# Substitutions in a minibinder against a DUF2267 protein

The target is a DUF2267 domain-containing protein from Cystobacterineae.

Target sequence: MADTPTGGPMSRSEKRHQSHLGRSYAVFIKHLSEVGKLEPGVVECAAVSVINALLHRIQPEEAKDLEAQLPRKLLEFLPKEEGQKPARTYGRTRDDFLRVVAEDLGKDASEVETLVRAVFLGLREHISEGEAQDVESNLPPDLQDLWRRTQ

Starting binder sequence: MSAKEKLKLAVEEFEKALAAFEKDKSPENEAAAEKALEEVLKYGQVAHGLHIFVPRKRKEDYVLNQ

Modelled complex:
Amino acid sequence: MADTPTGGPMSRSEKRHQSHLGRSYAVFIKHLSEVGKLEPGVVECAAVSVINALLHRIQPEEAKDLEAQLPRKLLEFLPKEEGQKPARTYGRTRDDFLRVVAEDLGKDASEVETLVRAVFLGLREHISEGEAQDVESNLPPDLQDLWRRTQ
Amino acid sequence: MSAKEKLKLAVEEFEKALAAFEKDKSPENEAAAEKALEEVLKYGQVAHGLHIFVPRKRKEDYVLNQ
């Protein structure tokens, strides 16, 4: 696939993902806010919590690949392993994932699922399709449900 | 001024800074939008009684620099 049918630049969506969404934290947060229909203050806190939890649930090699496609400013907000509280368990299940995020956000697990799905949807639109498939393959089946698009 | 009121102002500043960045993608405009989001994160956590996502660099600012 060398060129688009028009012979011009890639679509606007592809350009944004390739050039600016991958590097701009502000654009990333605004995109999540729009996709999730959430206020920026809510979605920013949710994004940091959800992405941190995701990076702890996938293999370290995959986490590194995912981080390479995230805004650098977002990565600055993620706790380093030595900076995190010891003994936090991330668990293996969908409910464990929701619990971790619920603890971070001080919310009920039912409210958190909507936030998690919104963040995952926006994240999938931000990263390459190949990376999105790699993340999915790294997740257990019940957590894959959260990663998949909502109806 | 309450944390919720500060959050509202920070969000307004973020939207304004982001609009400027979208019109002119300079490093200065990007930094302004990102700085505004640091305030949104700060006041969003305070407004909801959360202190979980303090950046390590920003943590020094929250704990008195002696």

All structures and effects on binding are computed estimates, presumably reasonable but not measured.

## Round 1: p.Glu30Gln, p.Leu37His, p.Val40Leu

These substitutions in the binder's second helix are expected to reduce affinity greatly. Originally, Leu37 rests against target Tyr25, Ala26, Ile29 and Glu44, while binder Glu30 and Val40 only graze the surface. Polar histidine may suit that largely nonpolar patch poorly, but the variant cannot be placed reliably. The starting design remains the current lead.

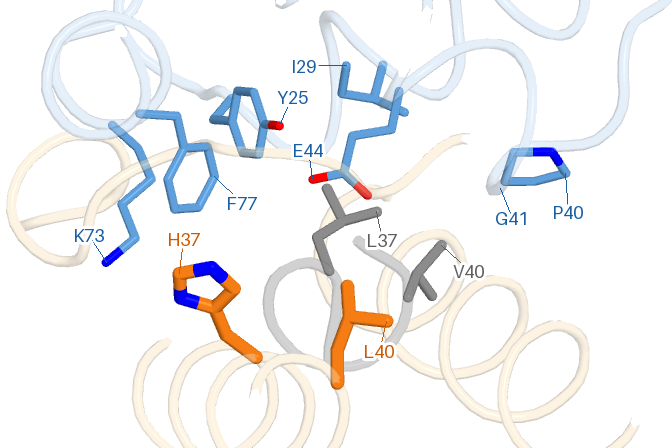
Binder p.Leu37His and p.Val40Leu are overlaid on the earlier pose near target Tyr25, Ile29 and Pro40, with old side chains gray, new ones orange and target residues blue. These views use one predicted model apiece and draw its polar contacts as dashes; the text follows the consensus of the predictions, so the two can differ.

## Round 2: p.Lys25Pro, p.Leu41Val, p.Arg58Ser

Predicted binding is sharply reduced, and the current lead stands. In its second helix, Leu41 touches target Glu44, Cys45 and Phe77 and forms a backbone hydrogen bond to that glutamate. Binder loop residues Lys25 and Arg58 have no steady partners. Valine shortens a contacting side chain and proline restricts the backbone, but without a dependable pose the cause stays open.

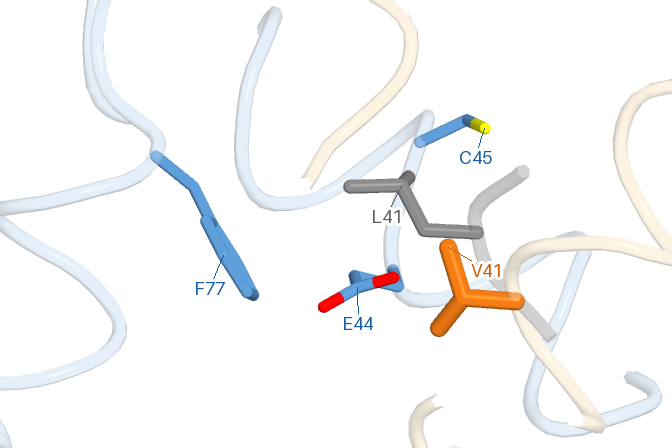
Binder p.Leu41Val is shown with target Glu44, Cys45 and Phe77.

## Round 3: p.Leu7Ser, p.Val11Leu, p.Phe53Tyr

This combination is computed to be unfavorable and is set aside. In the current lead's first helix, Leu7 brushes target Gly41 and Val11 meets target Pro40; in its loop, Phe53 lies against target Val48 and Ser49. Serine and tyrosine add polarity that might weaken this packing, although the new contacts are uncertain.

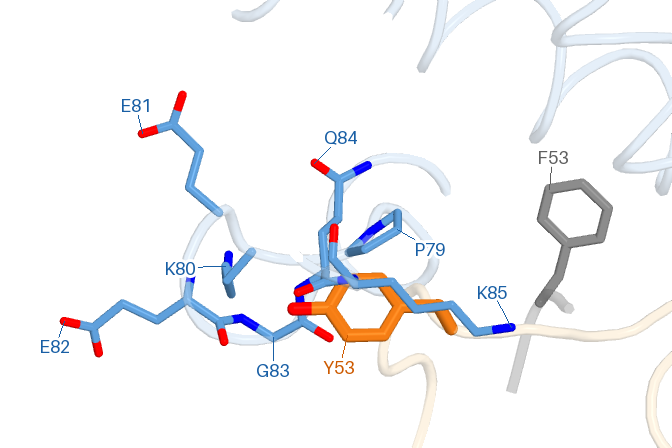
Binder p.Phe53Tyr is overlaid on the earlier pose beside target Pro79 through Lys85.

## Round 4: p.Leu41Val, p.Pro55Phe, p.Arg58Ser

Together these are predicted to boost binding greatly, and all three enter the current lead. Where binder Pro55 has no steady partner, Phe55 reaches target Val48, Leu78 and Pro79, a hydrophobic surface suited to an aromatic ring. Binder Val41 retains only target Glu44, and binder Ser58 makes no lasting contact.

The pose shifts: binder Leu7, Leu18 and His48 gain packing against target Gly41, Val27 and Glu39, respectively, while binder Glu34 and Leu37 lose some. Because the other two substitutions also appear in round 2, Phe55 is the likeliest contributor, though it is not tested alone.

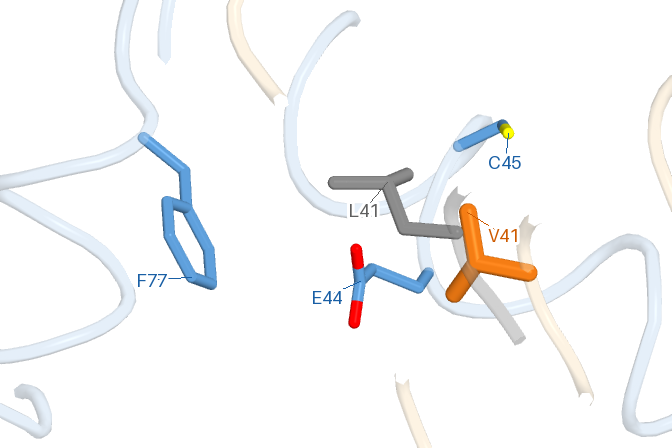
Binder p.Leu41Val appears beside target Glu44, Cys45 and Phe77.

## Round 5: p.Glu22Lys, p.Lys25Pro, p.His51Pro

Predicted binding is improved, and all three are carried forward. In the binder's loop, Pro51 gives up histidine's backbone hydrogen bond with target Leu105 but nestles against both that leucine and target Gly106. Proline may hold the loop in a useful shape. Binder position 22 still only skims target Val27, and binder position 25 remains unengaged, but neither can be excluded as a contributor.

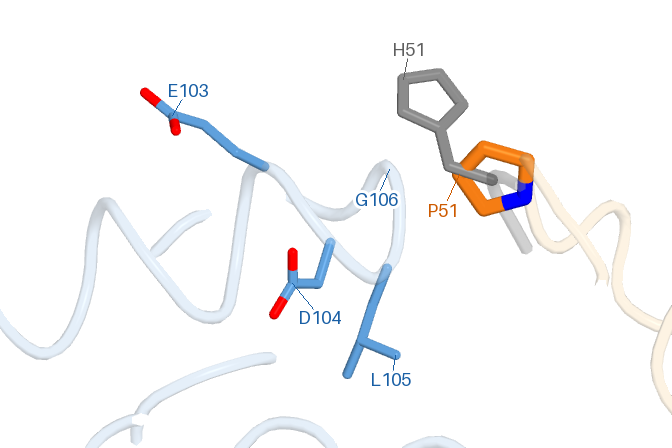
Binder p.His51Pro is shown with target Asp104, Leu105 and Gly106.

## Round 6: p.Leu18Ile, p.Glu30Ala, p.Val41Thr

The set is computed to be strongly unfavorable and is dropped. Binder Ile18 keeps leucine's partners, target Ala26, Val27 and Lys30, while binder Ala30 loses a faint touch on target His20 and Ser24. Binder Thr41 hydrogen-bonds to target Glu44. The pose moves, creating some contacts but costing binder Leu7, Val11 and His48 packing along target Glu39 to Gly41. The new hydrogen bond apparently cannot offset the losses.

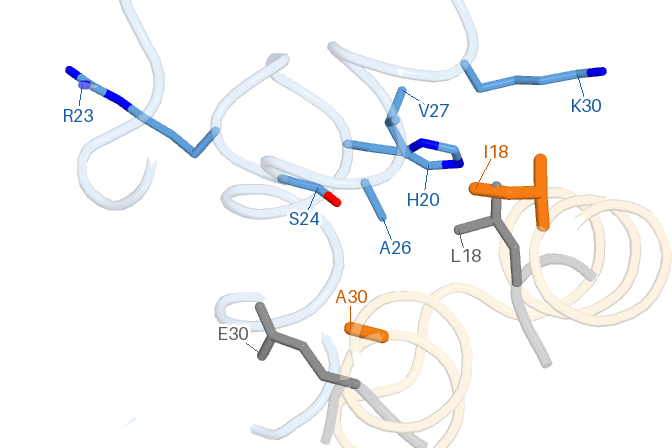
Binder p.Leu18Ile and p.Glu30Ala are shown with target His20, Ser24, Ala26, Val27 and Lys30.

## Round 7: p.Pro25Gln, p.Glu30Ile, p.Val41Asn

These substitutions are predicted to diminish binding markedly, so none is kept. Asparagine puts a polar amide where binder Val41 leans on target Glu44, glutamine may loosen a loop, and isoleucine removes a charge near target His20 and Ser24. No trustworthy pose emerges to distinguish these effects.

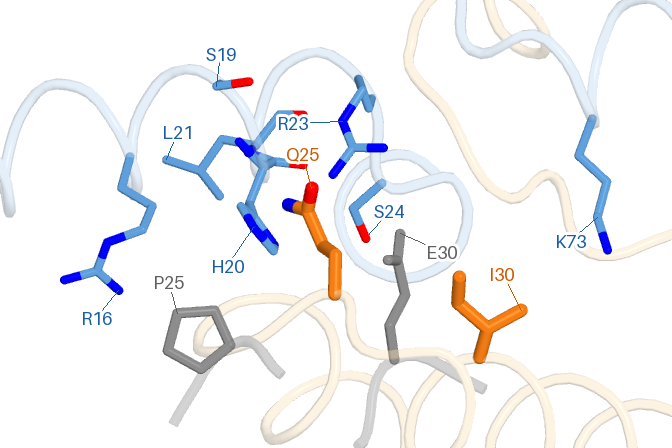
Binder p.Pro25Gln and p.Glu30Ile are overlaid on the earlier pose near target His20, Arg23 and Ser24.

## Round 8: p.Gln45Phe, p.His48Tyr, p.Leu50Phe

A large reduction in affinity is expected, leaving the current lead in place. Its Gln45 and Leu50 meet target Cys45, and its His48 covers target Glu39, Gly41 and Val42. Three larger aromatic side chains may crowd this region, though the variant's placement is unresolved.

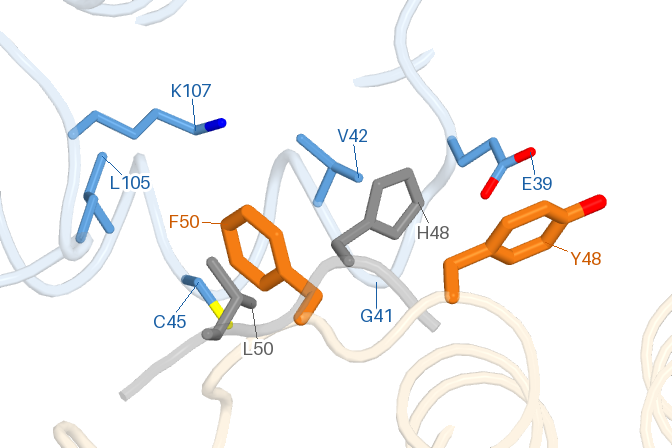
Binder p.Leu50Phe and p.His48Tyr appear with target Glu39, Gly41, Val42 and Cys45.

## Round 9: p.Pro25His, p.Leu50Met, p.Pro51Leu

Predicted binding falls far below that of the current lead, which is retained. The substitutions alter the side chains facing target Cys45, Leu105 and Gly106 and remove two loop prolines. Greater flexibility could make the bound shape costlier to adopt, but there is no reliable complex to inspect.

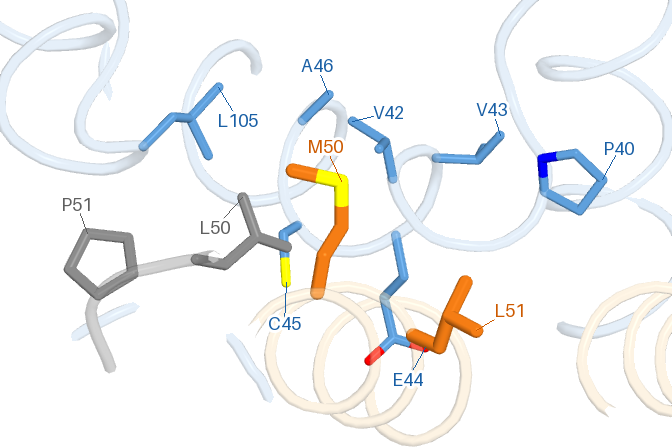
Binder p.Leu50Met and p.Pro51Leu are overlaid on the earlier pose near target Val42, Cys45 and Leu105.

## Round 10: p.Phe21Leu, p.Pro25Lys, p.Phe55Pro

This trio is expected to reduce affinity substantially and is discarded. Binder Phe21 spans target His20, Ser24 and Val27, whereas leucine scarcely reaches the latter two. Binder Pro55 meets target Phe77 instead of Val48, Pro79 and Asp104. Binder position 25 stays unengaged, and the pose shifts. Losing broad rings at separate patches plausibly explains the decline.

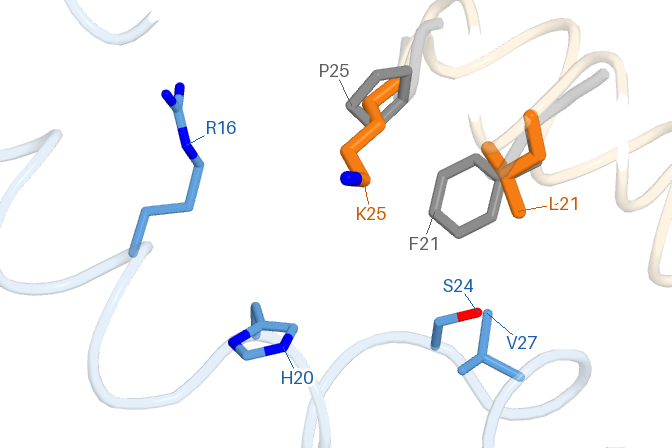
Binder p.Phe21Leu and p.Pro25Lys are shown with target His20, Ser24 and Val27.

## Round 11: p.Phe14Trp, p.Val41His, p.Phe55Asn

Predicted binding is reduced, and the current lead is kept. Binder position 14, in the first helix, trades target Ala26 for Ile29 and Lys30, while binder His41 still meets target Glu44. Binder Asn55 only grazes target Glu76 and Phe77. Binder Phe53 takes up target Val48 and Ser49, perhaps partly replacing the lost ring, but binder Glu15, Gln45 and Arg56 lose packing.

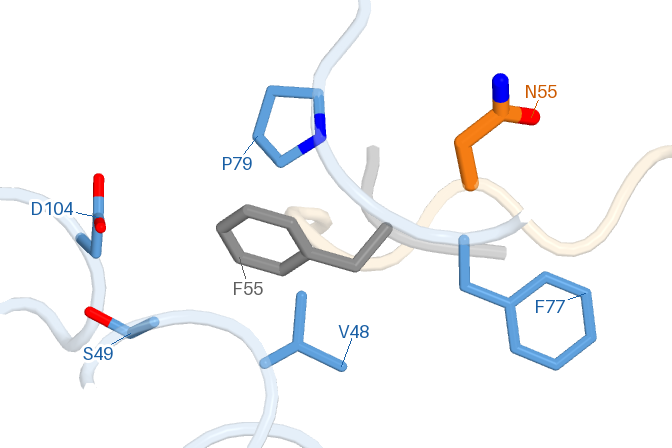
Binder p.Phe55Asn appears with target Val48, Phe77, Pro79 and Asp104.

## Round 12: p.Val11Leu, p.His48Asn, p.Phe55Gly

The computed effect is highly unfavorable, so nothing is adopted. Binder Leu11 preserves contact with target Pro40, and binder Asn48 hydrogen-bonds to target Glu39 while touching target Val42. Binder Gly55, lacking a side chain, merely brushes target Glu44 and Phe77. Loss of phenylalanine's hydrophobic contacts is again a plausible cause.

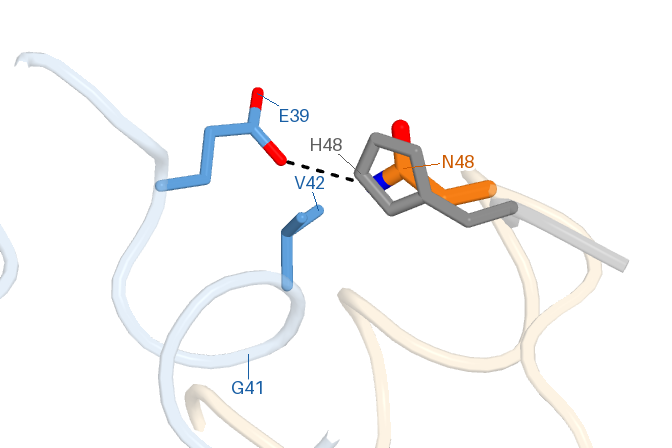
Binder p.His48Asn is shown with target Glu39, Gly41 and Val42.

## Round 13: p.Glu15Tyr, p.Phe21Asn, p.Leu50Trp

These are predicted to diminish binding severely and are not retained. Tyrosine cannot reproduce the salt bridge from binder Glu15 to target Lys30, asparagine lacks the ring that covers target Val27, and tryptophan may be too bulky beside target Cys45. With the variant's pose uncertain, these remain inferences.

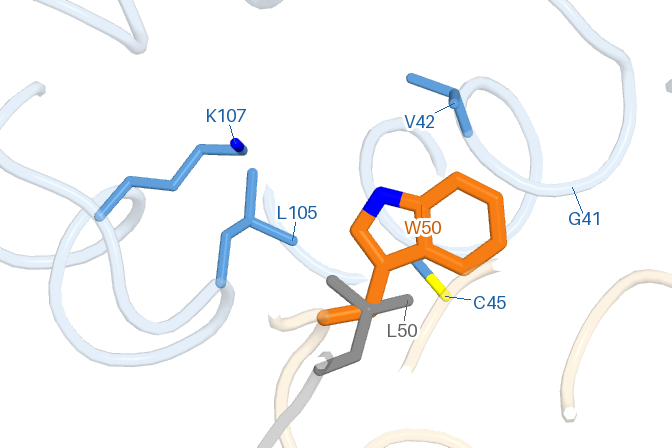
Binder p.Leu50Trp appears with target Val42, Cys45 and Leu105.

## Round 14: p.Leu50His, p.Phe55Trp, p.Arg56His

Expected affinity is greatly reduced, and the current lead stays. Its Arg56 forms a salt bridge with target Glu44 and lies against target Phe77. Histidine, shorter and mostly neutral, would probably lose that bridge. The other loop substitutions add polarity near target Cys45 and bulk near target Val48, but no credible pose shows their effects.

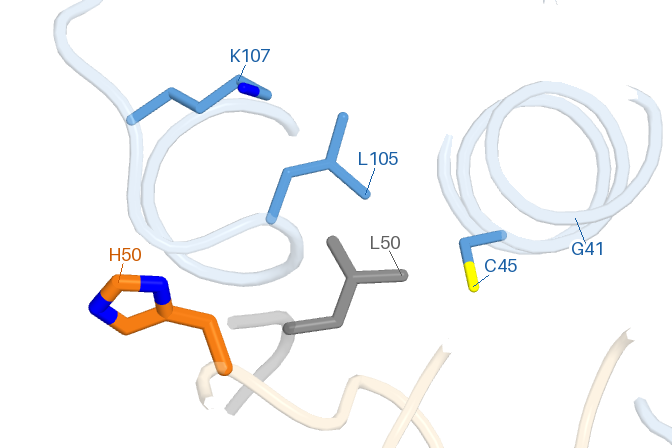
Binder p.Leu50His is shown with target Gly41, Cys45 and Leu105.

## Round 15: p.Glu15Leu, p.Gly44Tyr, p.Lys57Gln

This variant is computed to be very unfavorable and is passed over. Leucine removes the charge paired with target Lys30. Binder Gly44, in the second helix, lightly touches target Gly41 and may leave no room for tyrosine, while binder Lys57 has no steady contact to lose. The new arrangement cannot be modelled with confidence.

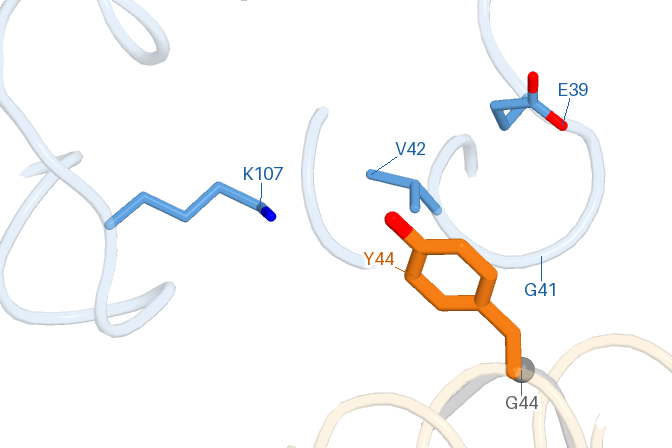
Binder p.Gly44Tyr is overlaid on the earlier pose near target Glu39, Gly41 and Val42.

## Round 16: p.Val41Leu, p.Pro51His, p.Arg56Leu

Predicted binding is much reduced, so the current lead is unchanged. Two substitutions restore starting residues, and the third removes the positive charge facing target Glu44. A lost salt bridge and a looser loop could both matter, although the variant has no well-defined placement.

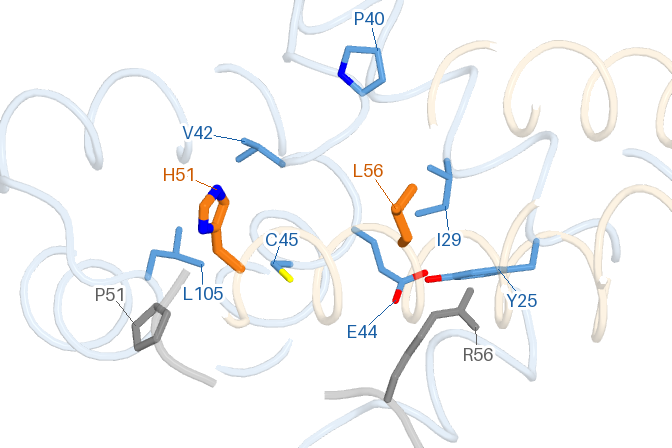
Binder p.Pro51His and p.Arg56Leu are overlaid on the earlier pose near target Glu44, Cys45 and Leu105.

## The resulting design

The best design comes from round 5 and carries p.Glu22Lys, p.Lys25Pro, p.Leu41Val, p.His51Pro, p.Pro55Phe and p.Arg58Ser. Its interface is confidently modelled, and its predicted binding is greatly improved over the start.

Final binder sequence: MSAKEKLKLAVEEFEKALAAFKKDPSPENEAAAEKALEEVVKYGQVAHGLPIFVFRKSKEDYVLNQ

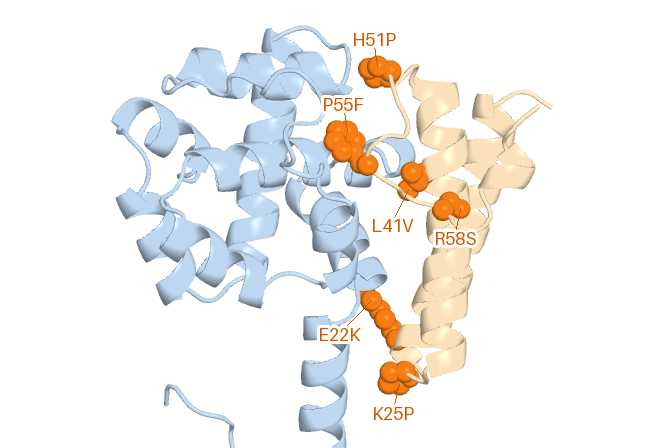
The whole complex shows the target in pale blue and the binder in pale orange, with side chains that differ from the start as orange spheres.

## What this target wants from a binder

In the binder's loop, the predictions favor phenylalanine at 55 against target Val48, Pro79 and Asp104; every variant replacing it fares worse, even with tryptophan. They also favor leucine at 50 beside target Cys45, proline at 51 against target Leu105 and Gly106, and arginine at 56 paired with target Glu44.

On the binder's helices, the favored design presents nonpolar Phe14, Leu18, Phe21 and Leu37 to the target stretch from His20 to Lys30, and Leu7, Val11 and Val40 to target Pro40 and Gly41. Compact binder Val41 meets target Glu44, and binder His48 covers target Glu39, Gly41 and Val42. Binder Glu15 and Glu34 form salt bridges with target Lys30 and Lys73, respectively.

The predictions discourage removing the binder's aromatic rings at 21 and 55, its charges at 15 and 56 or its loop prolines, as well as adding polarity at 37 or 41 or large rings at 44, 45, 48 or 50. Because substitutions are always tested in groups, each single-position preference is an inference.